# Fitting a nanobody to the helices of cingulin

The helical surface of the target, cingulin, posed a mixed chemical problem: aromatic and small side chains lay among charged ones. A binder had to cover the nonpolar patches without burying a charge that lacked a partner. Every gain, loss or lack of change described here was a computational estimate rather than a measurement, as was every structure.

Target sequence: MALIDIIEKQLADTQRKISDLDDAYHHSCCQFEEKLDDLSVRKNKIINMLQETYDAVEYDLRYSNDSSDMMTLNRILDSYHDDLEQAYHKEYYALSAQEEEYRANYIRQRSEHELTFEELQREKKRELMK

Starting nanobody: QVQLVESGGGLVQPGGSLRLSCAASGFDFDDYDMNWVRQPPGKGLEWVSAISYSSGYTYYADSVEGRFTIIRDNDKKMVYLQMTSLKTEDTAVYYCARVKSPSSGGGIGSLDPEGQGTQVTVSS

Numbering runs sequentially along each chain, without an antibody scheme. At the start, binder Asp33, Asn35, Trp47, Ala50 and Tyr59 surrounded target Tyr93, while the nanobody's third binding loop, CDR3, reached target Leu36, Tyr92, Ser96, Ala97 and Glu100. Each design was built from and compared with the best so far, called the working design.

## Design 1: N35S+A50Y

With N35S+A50Y, predicted affinity fell. Binder Asn35 and Ala50 had both rested against target Tyr93. Serine may have been too short to reach the ring, or the new tyrosine may have crowded it, but the variant could not be placed reliably enough to tell.

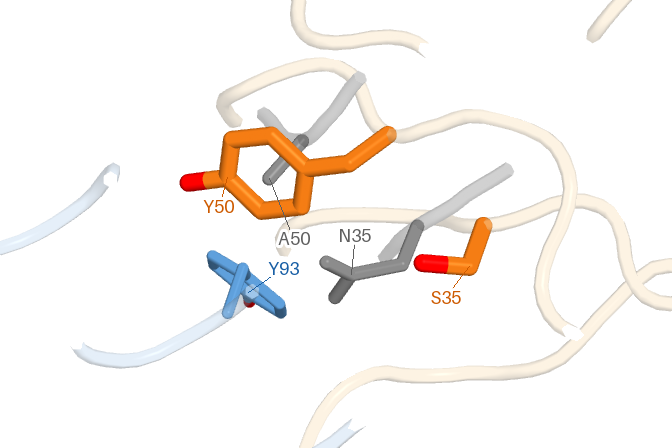
N35S+A50Y is shown beside target Tyr93, with old side chains in gray, new ones in orange and target residues in blue. These views use one predicted model apiece and draw its polar contacts as dashes; only those that persist from model to model count as bonds in the text.

## Design 2: Y59R+S110Y+L111K

Y59R+S110Y+L111K was predicted to bind more weakly. Binder Tyr59 had lain against target Gln86, His89 and Tyr93, hydrogen-bonding to the histidine. In CDR3, Leu111 had covered target Ser96 and Ala97, while binder Ser110 only grazed that serine. The new geometry was uncertain, but charged side chains, which are costly to strip of water, probably suited these packing sites poorly.

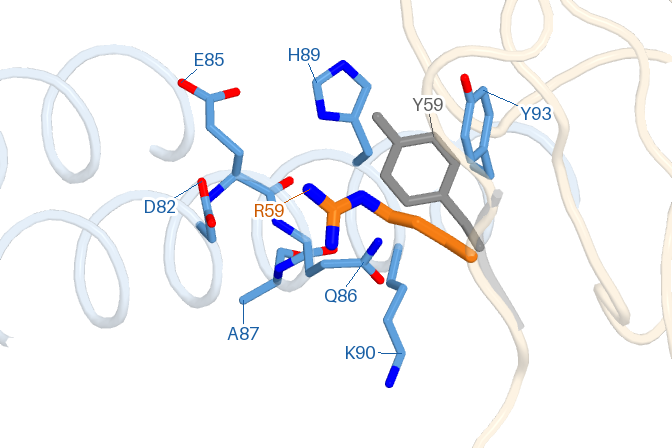
Y59R is overlaid on the earlier pose near target Gln86, His89, Lys90 and Tyr93.

## Design 3: K100E+L111K

K100E+L111K lowered predicted affinity and left the binding mode unresolved. Binder Lys100 had made no lasting contact, so the simpler inference was that lysine could not replace leucine over target Ser96 and Ala97. Reversing the charge at binder position 100 near an acidic surface could also have contributed.

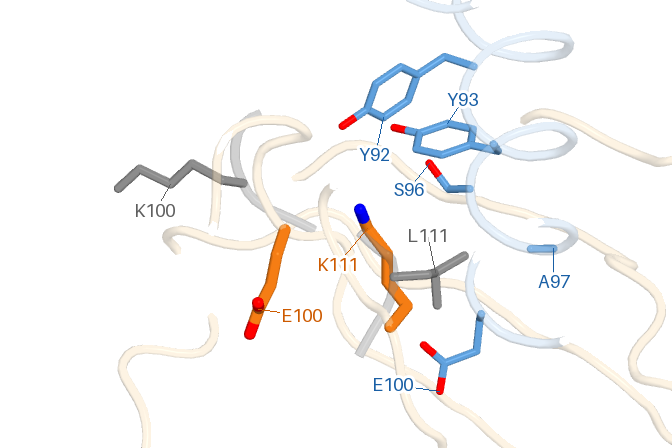
K100E+L111K is shown with target Tyr92, Tyr93, Ser96, Ala97 and Glu100.

## Design 4: Y59Q+I108N

Predicted affinity dropped with Y59Q+I108N. Polar amides replaced both the binder ring beside target His89 and Tyr93 and the isoleucine that had touched target Leu36. Lost nonpolar packing was a plausible cause, although no dependable structure emerged to confirm it.

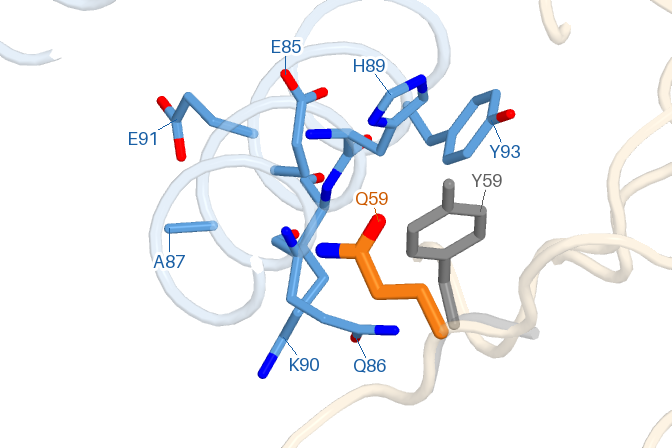
Y59Q is laid onto the earlier pose beside target Gln86, His89, Lys90 and Tyr93.

## Design 5: T58D+Y59N

The T58D+Y59N design was expected to bind more weakly, and its placement was unclear. Binder Thr58 had formed a backbone hydrogen bond with target Gln86, a kind of bond that can survive a side-chain change. That pointed tentatively to binder Asn59, which was too short to span the surface tyrosine had covered.

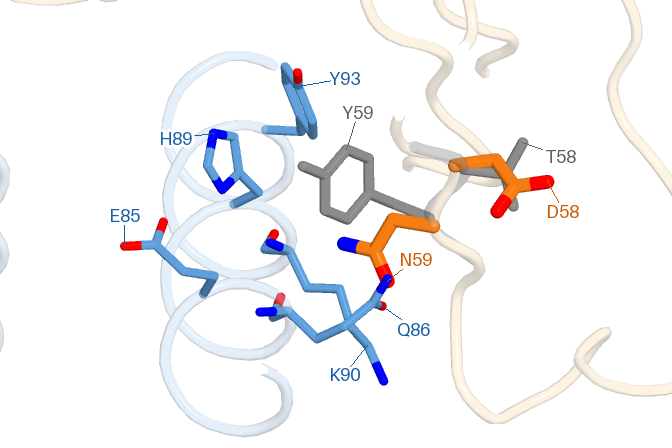
T58D+Y59N is superimposed on the earlier pose near target Glu85, Gln86, His89 and Tyr93.

## Design 6: Y59N+P113K

For Y59N+P113K, predicted affinity fell. Binder Pro113, at the end of CDR3, had leaned on target Glu100, and lysine could in principle have paired with that acid. The complex was too uncertain to show this, and losing the binder's Tyr59 ring may have masked any benefit.

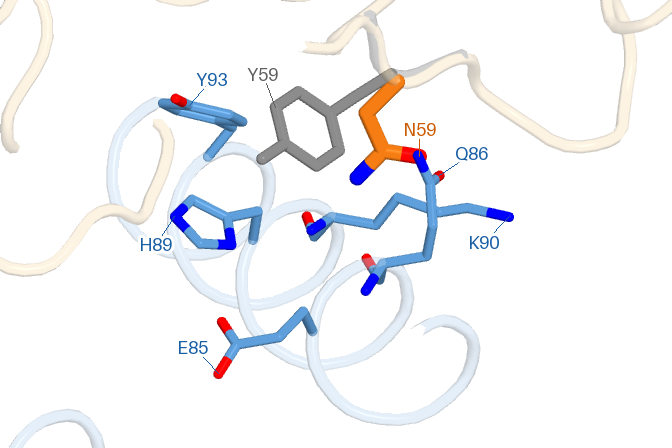
Y59N is overlaid on the earlier pose with target Gln86, His89, Lys90 and Tyr93.

## Design 7: D33I+A50F+L111T

D33I+A50F+L111T weakened predicted binding and gave no trustworthy arrangement. Isoleucine could not reproduce the side-chain hydrogen bonding of binder Asp33, which had engaged target Tyr93, and phenylalanine added bulk beside the same ring. Threonine also offered less nonpolar surface than leucine to target Ser96 and Ala97. Any of these could have mattered.

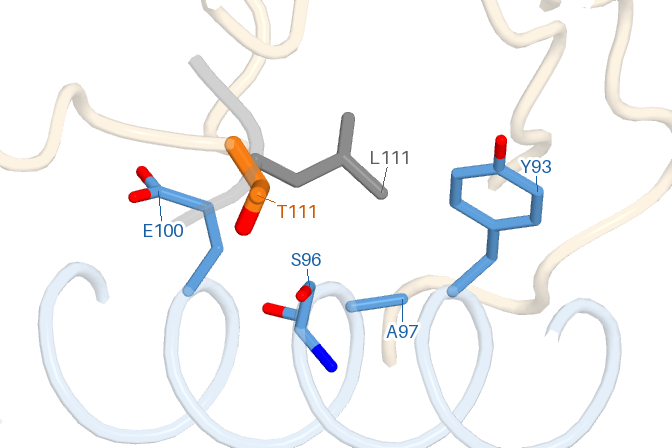
L111T is laid onto the earlier pose near target Tyr93, Ser96, Ala97 and Glu100.

## Design 8: P102M+L111H

With P102M+L111H, the nanobody was predicted to bind more weakly. Binder Pro102 had no stable partner, though its rigid ring may have shaped CDR3. Histidine put a polar ring where leucine had covered target Ser96 and Ala97. Without a settled structure, both explanations remained open.

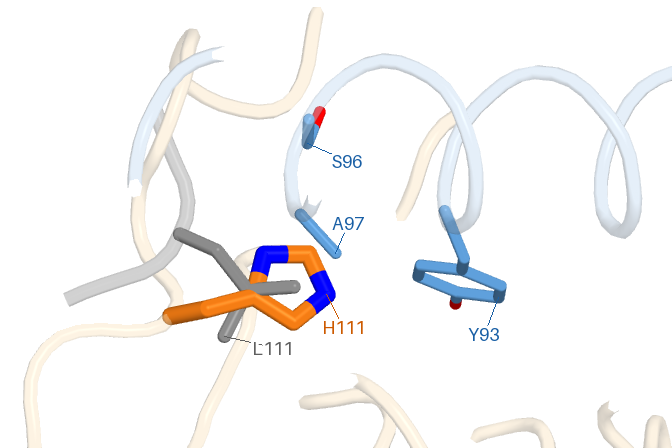
L111H is shown beside target Tyr93, Ser96 and Ala97.

## Design 9: A50W+P102I+I108Y

Predicted affinity declined with A50W+P102I+I108Y. Large rings replaced binder Ala50, next to target Tyr93, and binder Ile108, next to target Leu36. Their new contacts could not be established. Tyrosine, phenylalanine and tryptophan at binder position 50 had now all accompanied losses, suggesting little spare room there.

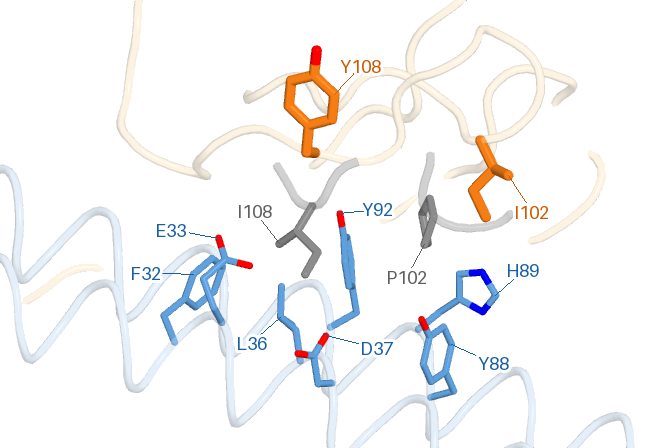
P102I+I108Y is overlaid on the earlier pose near target Phe32, Leu36, Tyr88 and Tyr92.

## Design 10: D33F+Y59W+P102Y

D33F+Y59W+P102Y reduced predicted affinity, so the starting nanobody remained the working design. The substitutions removed the binder side chains that had hydrogen-bonded to target Tyr93 and His89. Extra aromatic surface apparently did not compensate, although the variant's position on the target was doubtful.

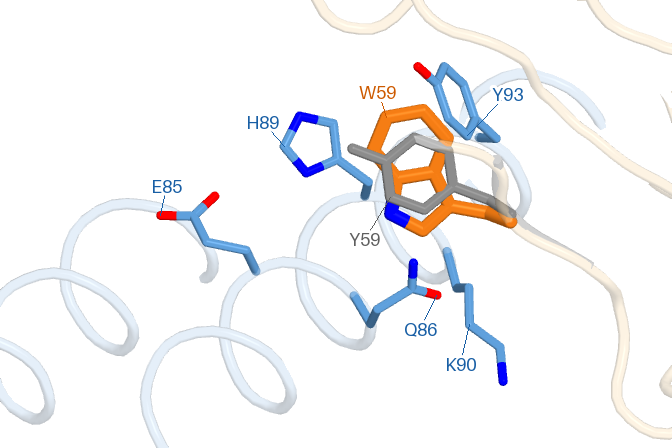
Y59W is superimposed on the earlier pose beside target Gln86, His89, Lys90 and Tyr93.

## Design 11: I108S+G109P+L111F

With I108S+G109P+L111F, predicted affinity rose, and this became the working design. Binder Ser108 lost isoleucine's contact with target Leu36. Binder Pro109 gave up glycine's backbone hydrogen bond to target Ser96 but settled against target Phe32, Leu36 and Tyr92, apparently taking over the nonpolar role.

Binder Phe111 still covered target Ser96 and Ala97 and also reached Glu100, while binder Lys100 gained a backbone hydrogen bond to target Tyr92. No single substitution could be credited.

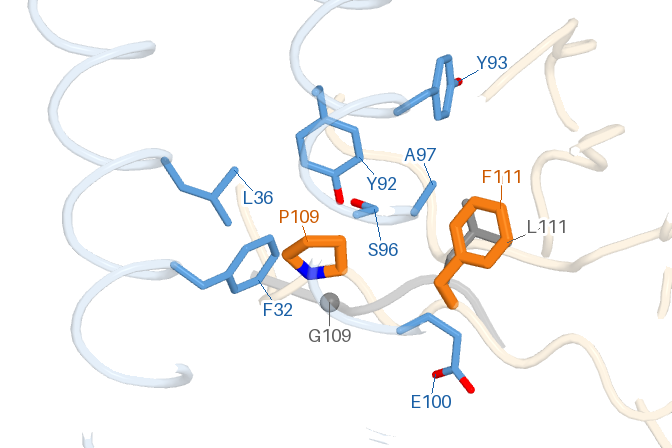
G109P+L111F is shown among target Phe32, Leu36, Tyr92, Ser96, Ala97 and Glu100.

## Design 12: F111L+P113R

F111L+P113R was predicted to bind more tightly, and both substitutions were carried forward. Binder Arg113 kept proline's packing against target Glu100 and added a salt bridge to it. The restored binder Leu111 covered the same residues as phenylalanine and gained a backbone hydrogen bond to target Arg103. Charge pairing was an attractive explanation, but arginine was not tested alone.

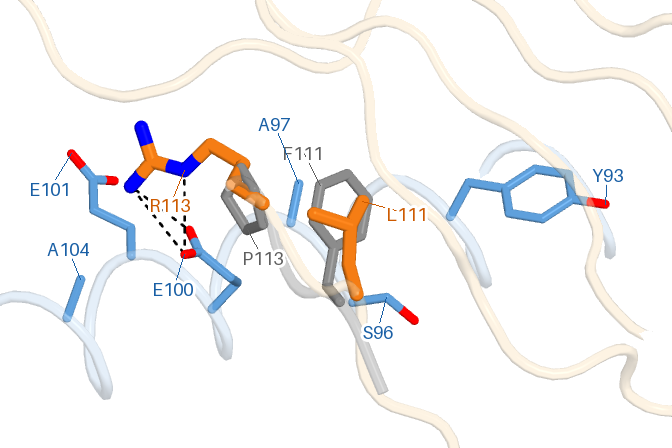
F111L+P113R is shown with target Ser96, Ala97, Glu100 and Glu101.

## Design 13: Y57N+S108I+P109G

Y57N+S108I+P109G raised predicted affinity and became the working design. Where binder Ser108 had only brushed target Glu33, isoleucine nestled against target Cys29, Phe32, Glu33 and Glu99. Binder Gly109 traded proline's packing on target Leu36 and Tyr92 for a backbone hydrogen bond to Glu99, and binder Ser110 gained a hydrogen bond to target Tyr92.

Both restored residues had different partners than at the start, suggesting that CDR3 had settled differently. Neither tyrosine nor asparagine at binder position 57 held a steady contact, so the contacts did not explain its role.

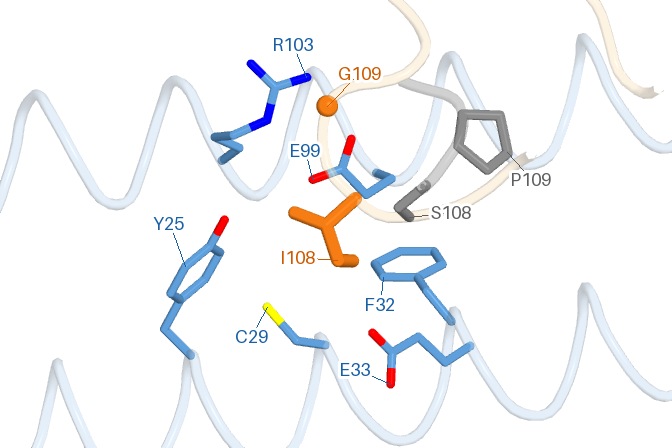
S108I+P109G is shown near target Cys29, Phe32, Glu33 and Glu99, with the old binder laid onto the new pose.

## Design 14: Y59F+L111I

Predicted affinity fell sharply with Y59F+L111I, and no reliable complex was obtained. Binder Tyr59 had packed against target Gln86, His89, Lys90 and Tyr93, and binder Leu111 against target Ser96, Ala97 and Glu100. Phenylalanine lacked only a hydroxyl, and isoleucine moved a branch closer to the backbone. Exact shape may have mattered, but the contacts did not account for so large a loss.

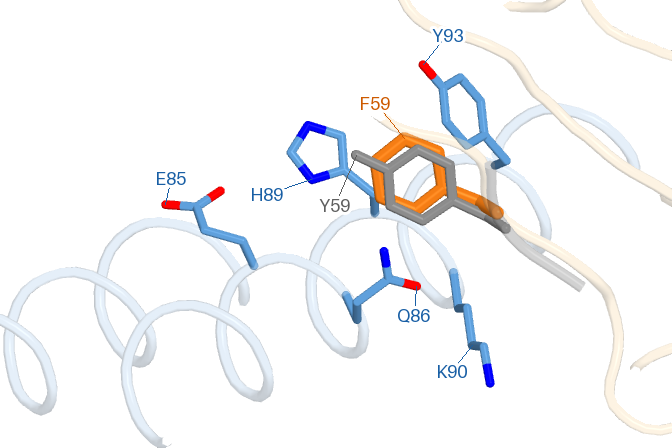
Y59F is shown beside target Gln86, His89, Lys90 and Tyr93.

## Design 15: Y59W+S101D+I108F

Y59W+S101D+I108F was predicted to bind far more weakly. Binder Phe108 kept isoleucine's partners, but binder Trp59 no longer touched target Lys90, and binder Asp101 lost serine's faint contact with target Tyr92. Hydrogen bonds from binder Thr58 to target Gln86 and from binder Ser110 to target Tyr92 also disappeared. The larger rings may have nudged their neighbours out of position.

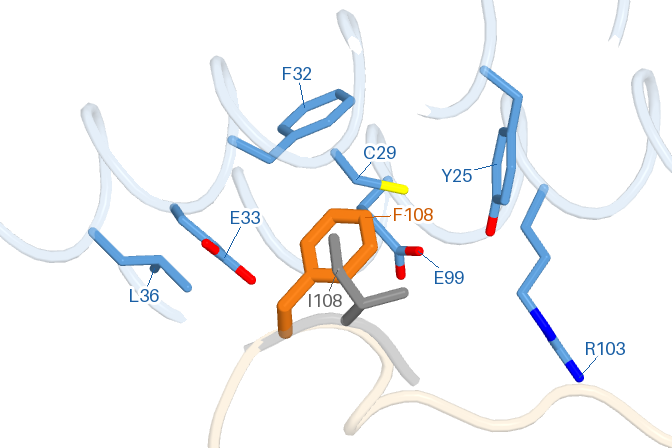
I108F is shown among target Cys29, Phe32, Glu33 and Glu99.

## Design 16: Y59N+I108W+R113K

With Y59N+I108W+R113K, predicted affinity dropped steeply, leaving the working design unchanged. Asparagine removed the binder ring beside target His89 and Tyr93, tryptophan may have overfilled the site at target Phe32, and lysine may have paired less well than arginine with target Glu100. The modelled complex was too ambiguous to separate these effects.

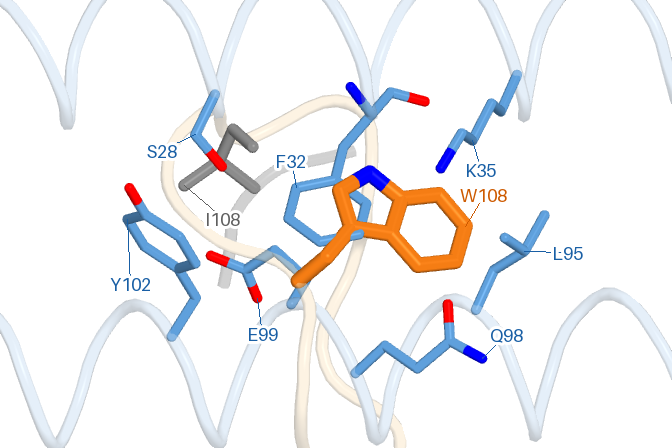
I108W is overlaid on the earlier pose near target Phe32, Lys35, Leu95 and Glu99.

## The final design

Design 13 was the best overall and was predicted to bind far more tightly than the start. Because positions 108, 109 and 111 had returned to their original residues, its net change was only Y57N+P113R.

Final sequence: QVQLVESGGGLVQPGGSLRLSCAASGFDFDDYDMNWVRQPPGKGLEWVSAISYSSGNTYYADSVEGRFTIIRDNDKKMVYLQMTSLKTEDTAVYYCARVKSPSSGGGIGSLDREGQGTQVTVSS

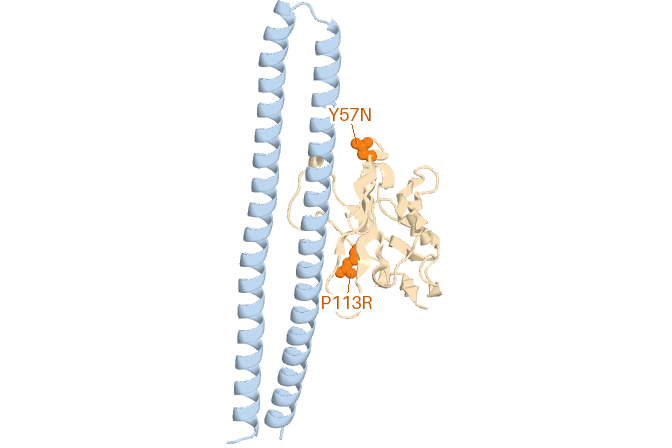
The whole final complex is shown with the target in pale blue, the binder in pale orange and the Y57N+P113R side chains as orange spheres.

## What this target wanted from a binder

The predictions favored a close enclosure of target Tyr93 by binder Asn35, Trp47, a hydrogen-bonding Asp33, a small Ala50 and an aromatic Tyr59. In CDR3, they favored aliphatic Ile108 against target Phe32, flexible Gly109 and polar Ser110 for hydrogen bonds, and Leu111 over target Ser96 and Ala97. Complementary charges completed the interface, with binder Asp62, Asp112 and Arg113 meeting target Lys90, Arg103 and Glu100, respectively.

Because substitutions always came in groups, each preference remained an inference. Within that limit, the predictions argued against aromatic bulk at binder position 50, nonpolar replacements for binder Asp33, every replacement tried for binder Tyr59, large rings at binder position 108, and polar, charged or beta-branched side chains at binder position 111.